Designing a minibinder for a winged helix domain-containing protein

The target is a winged helix domain-containing protein from Candidatus Hamiltonella defensa, possibly just one domain of it.

Target sequence: MDEELSSGDILYIPKGFPHEATSTEAAMSYCLQFWTDNSLRMIRNWTASLSDENHRGIEYSPSPDLLLRDDPTEILPQDLTALQDMMSQFLLQKIAHLDTWFVQEMSPTSYELPKAPEAQVYAPSQVQTLLQQGHPLRRLMGLRMLHIGNRYFVNGEFLLSDHADAWNVLARHRTIEGPMLIKFINEADFLAELTLIINKGYWYFQP

Starting binder sequence: HMTEEEVLMEAIDEARDLFLSHYGLMTEEGDILIRKIEIDGWDVIITLTKIEGGVNVEITLKPKKENN

Computed backbone of the complex, before any changes:
Amino acid sequence: MDEELSSGDILYIPKGFPHEATSTEAAMSYCLQFWTDNSLRMIRNWTASLSDENHRGIEYSPSPDLLLRDDPTEILPQDLTALQDMMSQFLLQKIAHLDTWFVQEMSPTSYELPKAPEAQVYAPSQVQTLLQQGHPLRRLMGLRMLHIGNRYFVNGEFLLSDHADAWNVLARHRTIEGPMLIKFINEADFLAELTLIINKGYWYFQP
Amino acid sequence: HMTEEEVLMEAIDEARDLFLSHYGLMTEEGDILIRKIEIDGWDVIITLTKIEGGVNVEITLKPKKENN
């Protein structure tokens, strides 16, 4: 295939297709790897999180309908059903925690974040003024903000906010120009939330 | 202007977004996705190659010769 890609183009090449990609200019190349997770690692890490947060399990109990056992060394089908029911009930009880855990685990990067200035502390009025003056606000390189509804997660930390429209702008754009937040900058609760995140170094004003 | 390191870090974020959004299409080892983007006057080519459990990522940066 002998075609030039335009900016924004995505090209899929199935295994075994001949291909060549050539730069017409000098270029620098960098290599790294991304990994997906799997169910076994996720179940281990998720249940470790439940234990660390002192969640309680469901006790196993044999079926109450079984009054006598002829052979105390025999496991009956009824015992296995009770086991399966216990495990299913536990999963259902914890499904909201699983969902939250997943998003929280996805929000940190797999590499070390650059350090942001930590000594600078803003008041909300200073943040408001800088935004009104058109100073761009930029998210720390490599940081991702993810959310489920109004629960937001950044670098493994969470924020519950009623200002989803504003936070979605921040999550979707690494650099925020003044007009992008103009309709939110007079909402005192949002301004306070934003100021806290800026003071953590997760967003910063560009000089 | 952004430094080369800053452009690279943005390119890595774009590569991660490409991985998360398109990994499901890469069903066989050796499948390739290539995306070209522009970051702060740099031409950036991101290449994902399917491996077991993930992808190899190659990011190629070159400055545009707009001022040459």
């Amino acid at each position: 295939m002998d075609e030039e890609l335009s900016s924004g183009d995505i090209l899929y090449i199935p295994k075994g297709f001949p291909h060549e990609a050539t730069s017409t200019e000098a270029a620098m190349s960098y290599c790294l790897q991304f990994w997906t997770d799997n169910s076994l690692r996720m179940i281990r890490n998720w249940t470790a999180s439940l234990s660390d947060e002192n969640h309680r399990g469901i006790e196993y109990s044999p079926s109450p309908d079984l009054l006598l056992r002829d052979d105390p060394t025999e496991i009956l089908p009824q015992d296995l059903t009770a086991l399966q029911d216990m495990m299913s009930q536990f999963l259902l009880q914890k499904i909201a925690h699983l969902d939250t855990w997943f998003v929280q685990e996805m929000s940190p990067t797999s590499y070390e974040l650059p350090k942001a200035p930590e000594a600078q502390v803003y008041a909300p009025s200073q943040v408001q003024t800088l935004l009104q003056q058109g100073h761009p606000l930029r998210r720390l390189m490599g940081l991702r903000m993810l959310h489920i509804g109004n629960r937001y997660f950044v670098n493994g930390e969470f924020l519950l906010s009623d200002h989803a429209d504003a936070w979605n702008v921040l999550a979707r754009h690494r650099t925020i120009e003044g007009p992008m937040l103009i309709k939110f900058i007079n909402e005192a609760d949002f301004l306070a939330e934003l100021t806290l995140i800026i003071n953590k170094g997760y967003w910063y004003f560009q000089p | 202007h952004m430094t080369e390191e800053e452009v690279l870090m943005e390119a890595i974020d774009e590569a991660r977004d490409l991985f998360l959004s398109h990994y499901g299409l890469m069903t066989e080892e050796g499948d390739i996705l290539i995306r070209k983007i522009e970051i702060d006057g740099w031409d950036v080519i991101i290449t994902l190659t399917k491996i077991e459990g993930g992808v190899n990522v190659e990011i190629t940066l070159k400055p545009k010769k707009e001022n040459n």

All structures and binding changes here come from a model's predictions for each variant, not from measurements.

Step 1. The starting binder receives D13->A and L20->M, both in its helix. D13 hydrogen-bonds to the backbone of target G142, while L20 only grazes target M106 and R144. The calculation favors the pair. A13 rests against target G142 and R144, and M20 reaches target M106 and L146. A compact side chain near the target's backbone and a flexible hydrophobic one farther along may fit more snugly, though either could supply the gain. This variant becomes the parent sequence.

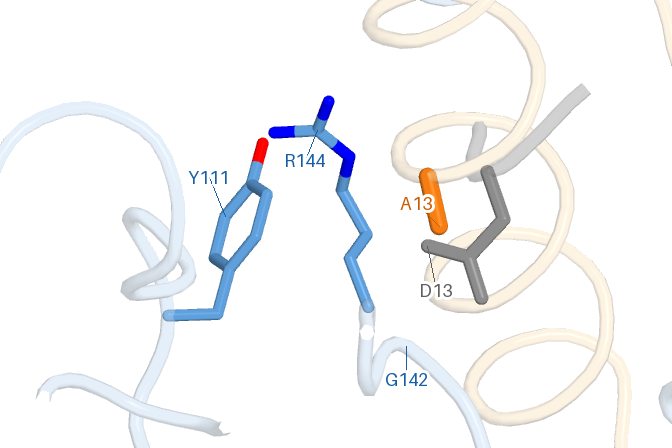
D13->A near target Y111, G142 and R144, with the old side chain in gray, the new one in orange and target residues in blue. Dashes in these pictures mark polar contacts in a single prediction; the text follows the consensus of the predictions, so the two can differ.

Step 2. Next come A13->G and E52->M. A13 lies against target G142 and R144, and E52, in a binder loop, brushes target W35. Together they are expected to hurt, so both are dropped. G13 has no lasting contact with the target, while M52 remains as peripheral as the glutamate. Position 13 is the likelier cause, since glycine removes the packing methyl group and tends to destabilize helices.

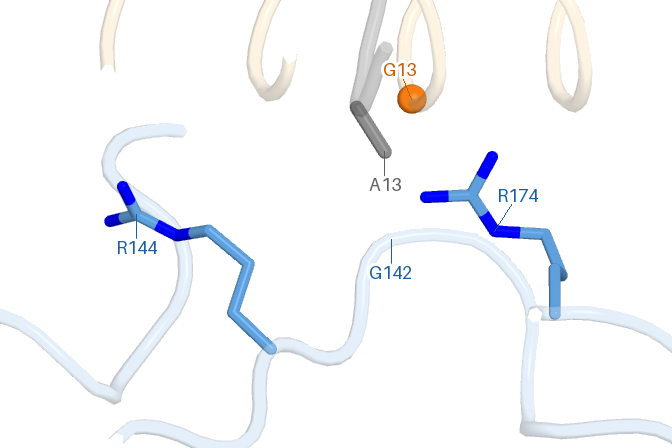
A13->G beside target G142, R144 and R174.

Step 3. E4->D alters the binder's helix and L33->R its first strand. E4 touches target M28 and hydrogen-bonds to target Y30; L33 leans on target Y12. The result is disfavored by the calculation and is not kept. D4 hardly reaches the target, R33 finds no stable partner, and binder D31 loses its hydrogen bond to target Y12. Replacing a hydrophobic neighbor of that ring with a charged one may be costly, but the shortened acid could also contribute.

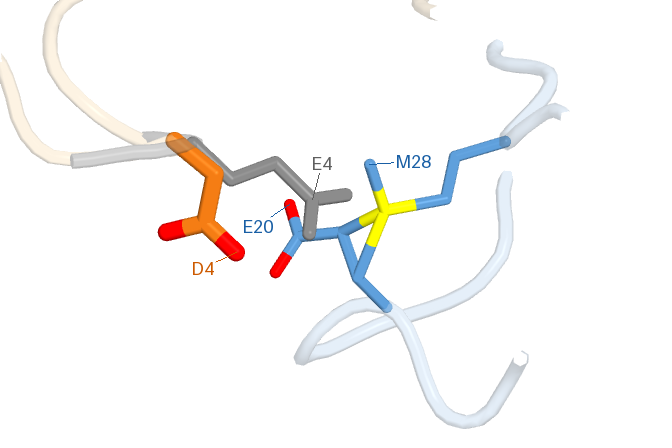
E4->D near target E20 and M28, with the old binder laid onto the new pose.

Step 4. This step pairs I12->M with T60->Y. In the helix, I12 contacts target L32 and Y111; in the third strand, T60 hydrogen-bonds to target S29. Predicted binding is about the same, and the parent sequence stays. M12 keeps only the contact with target Y111, and Y60 lies against target S29 without the hydrogen bond. Both sites seem to have some latitude.

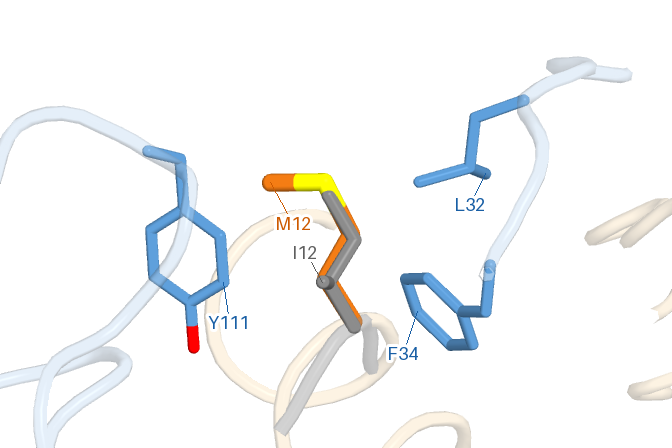
I12->M among target L32, F34 and Y111.

Step 5. Two arginines are replaced, by R16->V and R35->L. Helix residue R16 lies along target F34 and R144, despite sharing the latter's positive charge, and strand residue R35 touches target I10. These mutations are expected to hurt a great deal and are discarded. V16 retains both partners and L35 adds target G8, but binder D17 loses its salt bridge to target R144 and binder A13 leaves target G142. Valine, a poor helix former, may shift this stretch, although its effect cannot be separated from that of L35. Removing a like-charge pairing does not guarantee a gain.

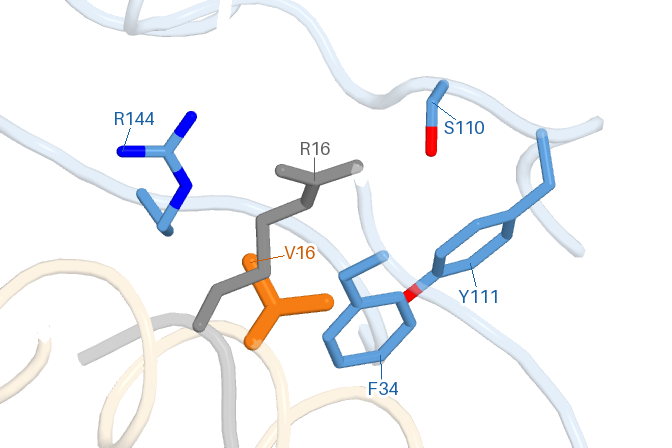
R16->V with target F34, S110, Y111 and R144.

Step 6. M9->L and M26->L exchange two methionines for leucine. M9, in the helix, sits against target P114 and M141, whereas M26, in a loop, has no regular partner. The exchange is expected to help. L9 nestles against target Y111 and P114, and L26 picks up target Y12. Leucine stays hydrophobic while having less flexibility to lose on binding, which may suit these ring-lined surfaces. Both mutations enter the parent sequence, with their individual contributions unresolved.

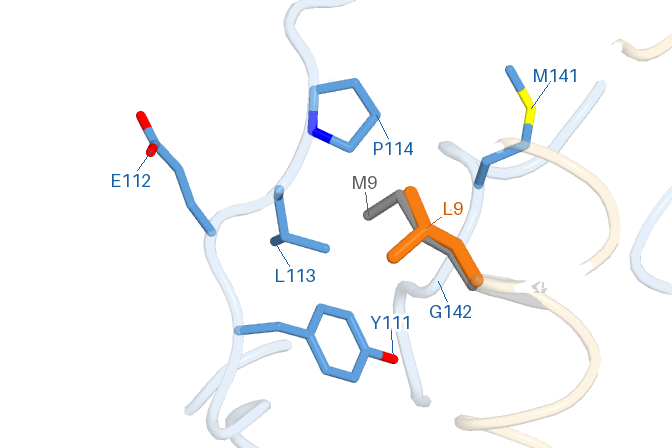
M9->L amid target Y111, P114, M141 and G142.

Step 7. V55->A and I59->A trim the third strand. V55 touches target F34 and pairs with its backbone, while I59 makes a backbone hydrogen bond with target Y30. The calculation is essentially indifferent, so the parent sequence is retained. A55 gives up the side-chain contact, but both backbone bonds survive. These positions probably serve the interface mainly through strand pairing, which alanine can also provide.

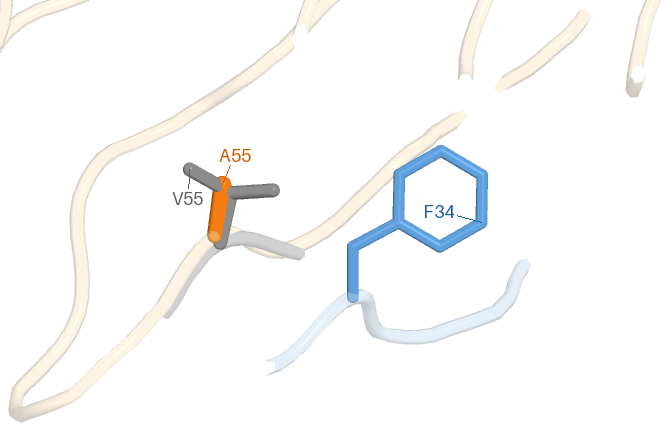
V55->A next to target F34.

Step 8. Both E10->D and R35->K preserve charge. E10, on the helix, touches target M141 and forms a salt bridge with target R174; R35 rests on target I10. The combination is favored by the calculation and becomes the parent sequence. D10 keeps the old contacts and adds a salt bridge to target R138 and a hydrogen bond to the backbone of target G142. K35 still meets target I10. The shorter acid plausibly sits better between the two target arginines, though it is never tested alone.

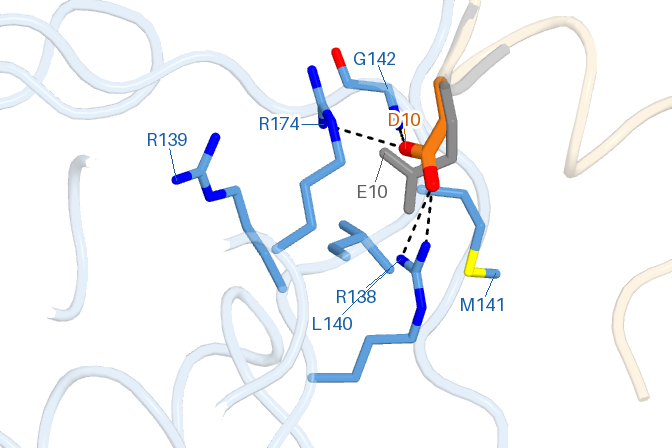
E10->D with target R138, M141, G142 and R174.

Step 9. The helix now takes L9->H and F19->Q. L9 contacts target Y111, P114 and M141, and F19 spans target F34, W35 and T36. The calculation strongly disfavors this variant, and it is set aside. H9 loses target M141, Q19 holds only target F34, and binder M20 slips off target L146. Both mutations put polar groups on largely hydrophobic surfaces, so either or both could account for the drop.

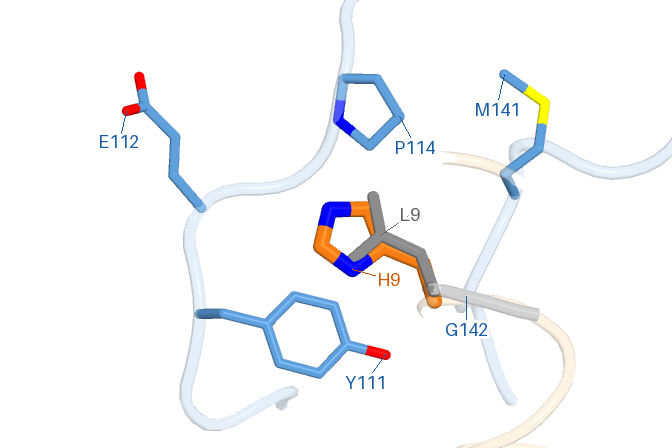
L9->H near target Y111, P114 and M141.

Step 10. Isoleucine goes in at two sites, through L25->I and K62->I. L25, at the end of the helix, skims target Y12, and K62, in the third strand, lies against target E25. Little change in binding is expected, and neither is adopted. I25 settles on target Y12, while I62 only brushes target S23, A26 and A27. A small gain may offset a small loss, or neither site may matter much.

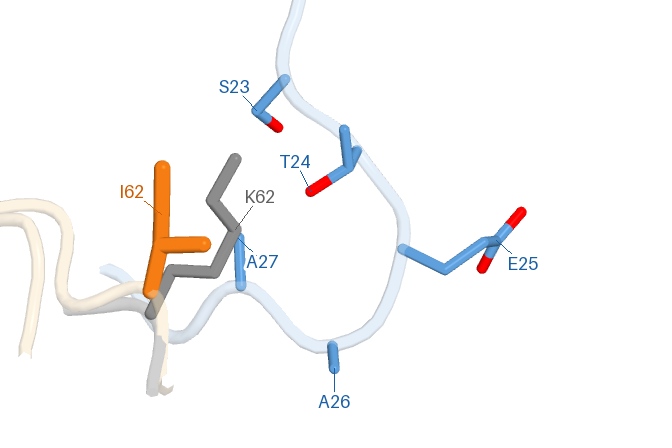
K62->I beside the target loop from S23 to A27.

Step 11. K36->M and V55->I affect the first and third strands. K36 touches target L5, hydrogen-bonds to its backbone, and pairs through its own backbone with target G8 and D9. V55 contacts target F34. A large loss of binding is predicted, leaving the parent sequence unchanged. M36 keeps the strand pairing and touches target L5 and S6, but lacks the lysine's hydrogen bond. I55 no longer rests on target F34, and binder F19 loses target F34 and W35. Alanine at 55 was tolerated without that contact, so extra bulk displacing F19 is a possible explanation.

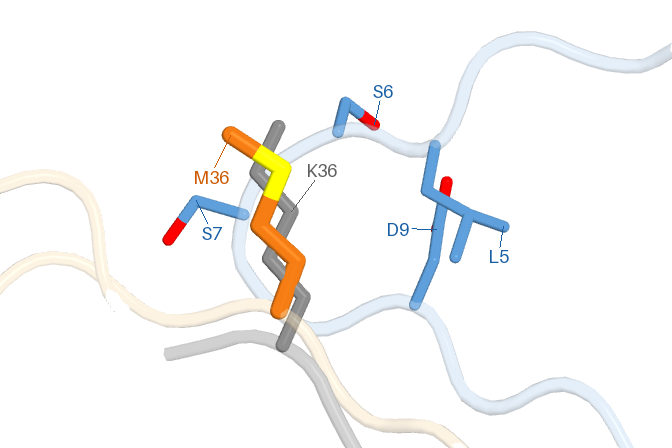
K36->M alongside target L5, S6, S7 and D9.

Step 12. Here the mutations are E6->D and E29->K. E6, early in the helix, touches target M141, and loop residue E29 is at the fringe of target K15. The calculation has no real preference, and the parent sequence stands. D6 and K29 reproduce the old contacts. Even the charge reversal appears harmless, probably because position 29 is only loosely engaged.

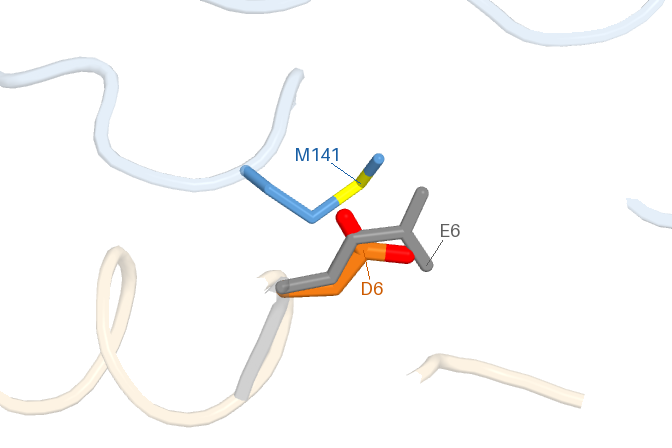
E6->D next to target M141.

Step 13. K36->N is combined with L61->S. K36 has its hydrogen bond to target L5 and its pairing with target G8 and D9; third-strand L61 pairs with target M28 and leans on target Y30. The pair is expected neither to help nor to hurt, and is not carried forward. Both positions keep their backbone bonds, and S61 adds one to target A27 while leaving target Y30. N36 lacks the hydrogen bond to target L5, so losing that bond is unlikely by itself to explain step 11.

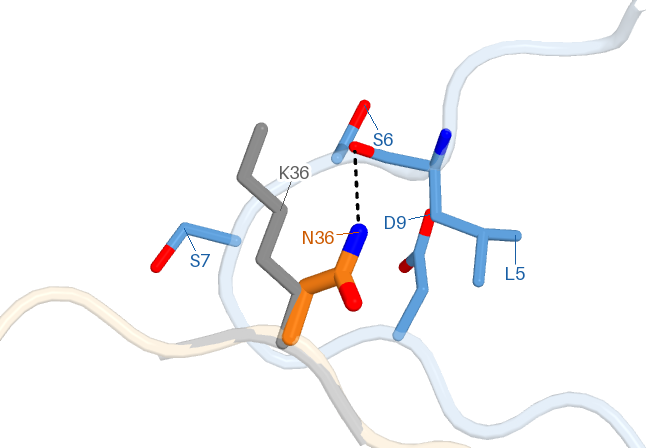
K36->N alongside target L5, S6, S7 and D9.

Step 14. T60->I and L61->I change neighbors in the third strand. T60 hydrogen-bonds to target S29, and L61 contacts target M28 and Y30. Again the predicted effect is about neutral, so the parent sequence remains. I61 preserves the leucine's contacts. I60 makes only glancing ones, but binder E58 takes over hydrogen bonding to target S29. As in step 4, the threonine looks dispensable.

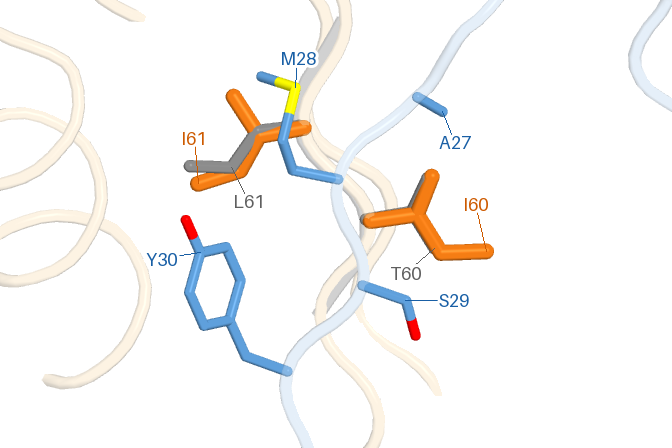
T60->I and L61->I against target A27, M28, S29 and Y30.

Step 15. A13->N comes with G54->L. A13 sits against target G142 and R144, while G54, in the third strand, lightly touches target F34, W35 and T36. This variant is heavily disfavored by the calculation and is dropped. N13 gains hydrogen bonds to the backbone of target G142 and L143, and L54 contacts target Q33 and W35. However, binder F19 loses target W35 and binder M20 loses target L146. Added bulk at either site may push the helix out of place.

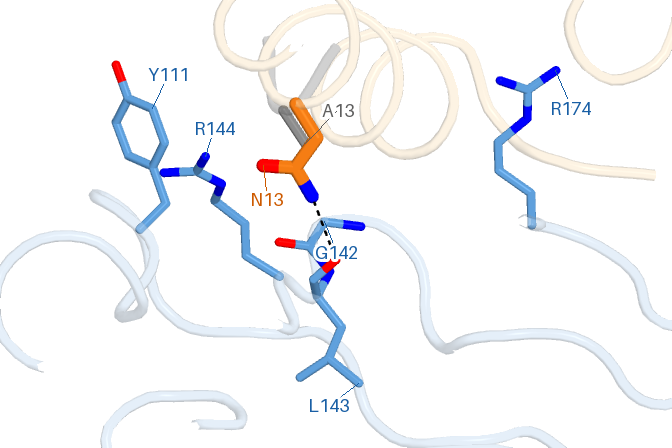
A13->N near target G142, L143 and R144.

Step 16. A13->N is now paired with I37->V. A13 has the same partners, target G142 and R144, and I37, in the first strand, only skirts target S7 and G8. The expected harm is large, and the parent sequence is kept. V37 stays marginal, and N13 makes the same hydrogen bonds as before. Binder F19 and M20 again lose target W35 and L146, and binder D10 loses its salt bridge to target R174. Two similar outcomes with different partners implicate asparagine, which may be too large to let the helix seat properly.

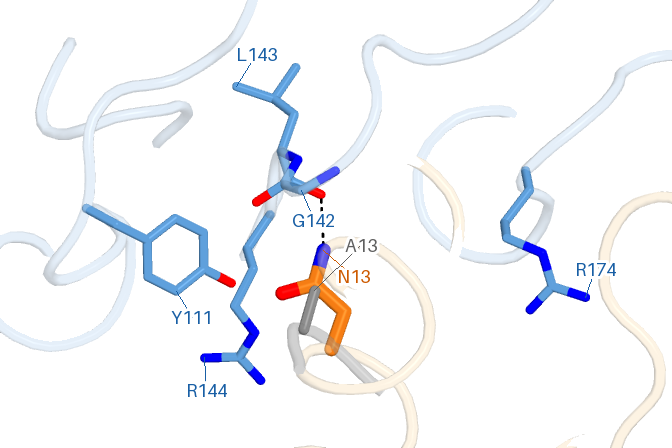
A13->N with target G142, L143, R144 and R174.

The best design overall is the parent sequence from step 8, carrying M9->L, E10->D, D13->A, L20->M, M26->L and R35->K. Its interface is confidently modelled, and the calculation favors it by a wide margin over the start.

Final binder sequence: HMTEEEVLLDAIAEARDLFMSHYGLLTEEGDILIKKIEIDGWDVIITLTKIEGGVNVEITLKPKKENN

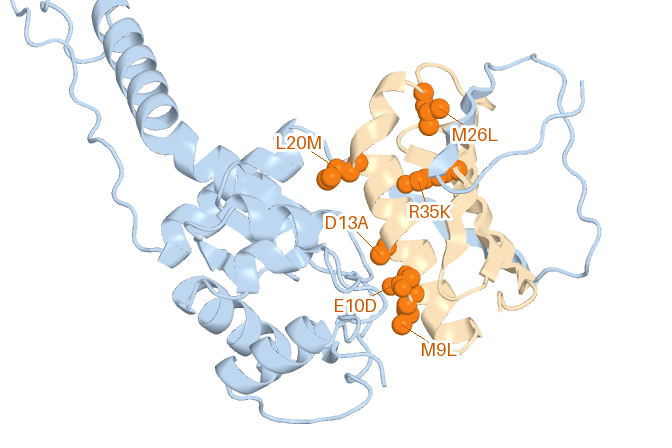
The whole final complex, with the target in pale blue, the binder in pale orange and the side chains that differ from the start as orange spheres.

For this target, the predictions favor a closely seated helix supported by strand pairing. Along the binder's helix, they favor leucine at 9 against target Y111, P114 and M141, aspartate at 10 between target R138 and R174, and alanine at 13 against target G142. Farther along, they favor keeping R16 beside target F34, an aromatic ring at 19 on target F34 and W35, and methionine at 20 reaching target M106 and L146. Hydrophobic side chains at binder 26 and 33 appear to suit target Y12.

The binder's first strand pairs with the target from G8 to I13, and its third from M28 to F34. Those backbone bonds seem to matter more than the side chains at binder 59 to 62, which tolerate the replacements tried.

The calculation argues against glycine or asparagine at binder 13, polar replacements at 9 and 19, valine at 16, and extra bulk at 54 or 55, although every mutation was tested with a partner. Above all, it favors preserving the contact between binder F19 and target W35: every variant that loses it is disfavored, even when new hydrogen bonds appear elsewhere.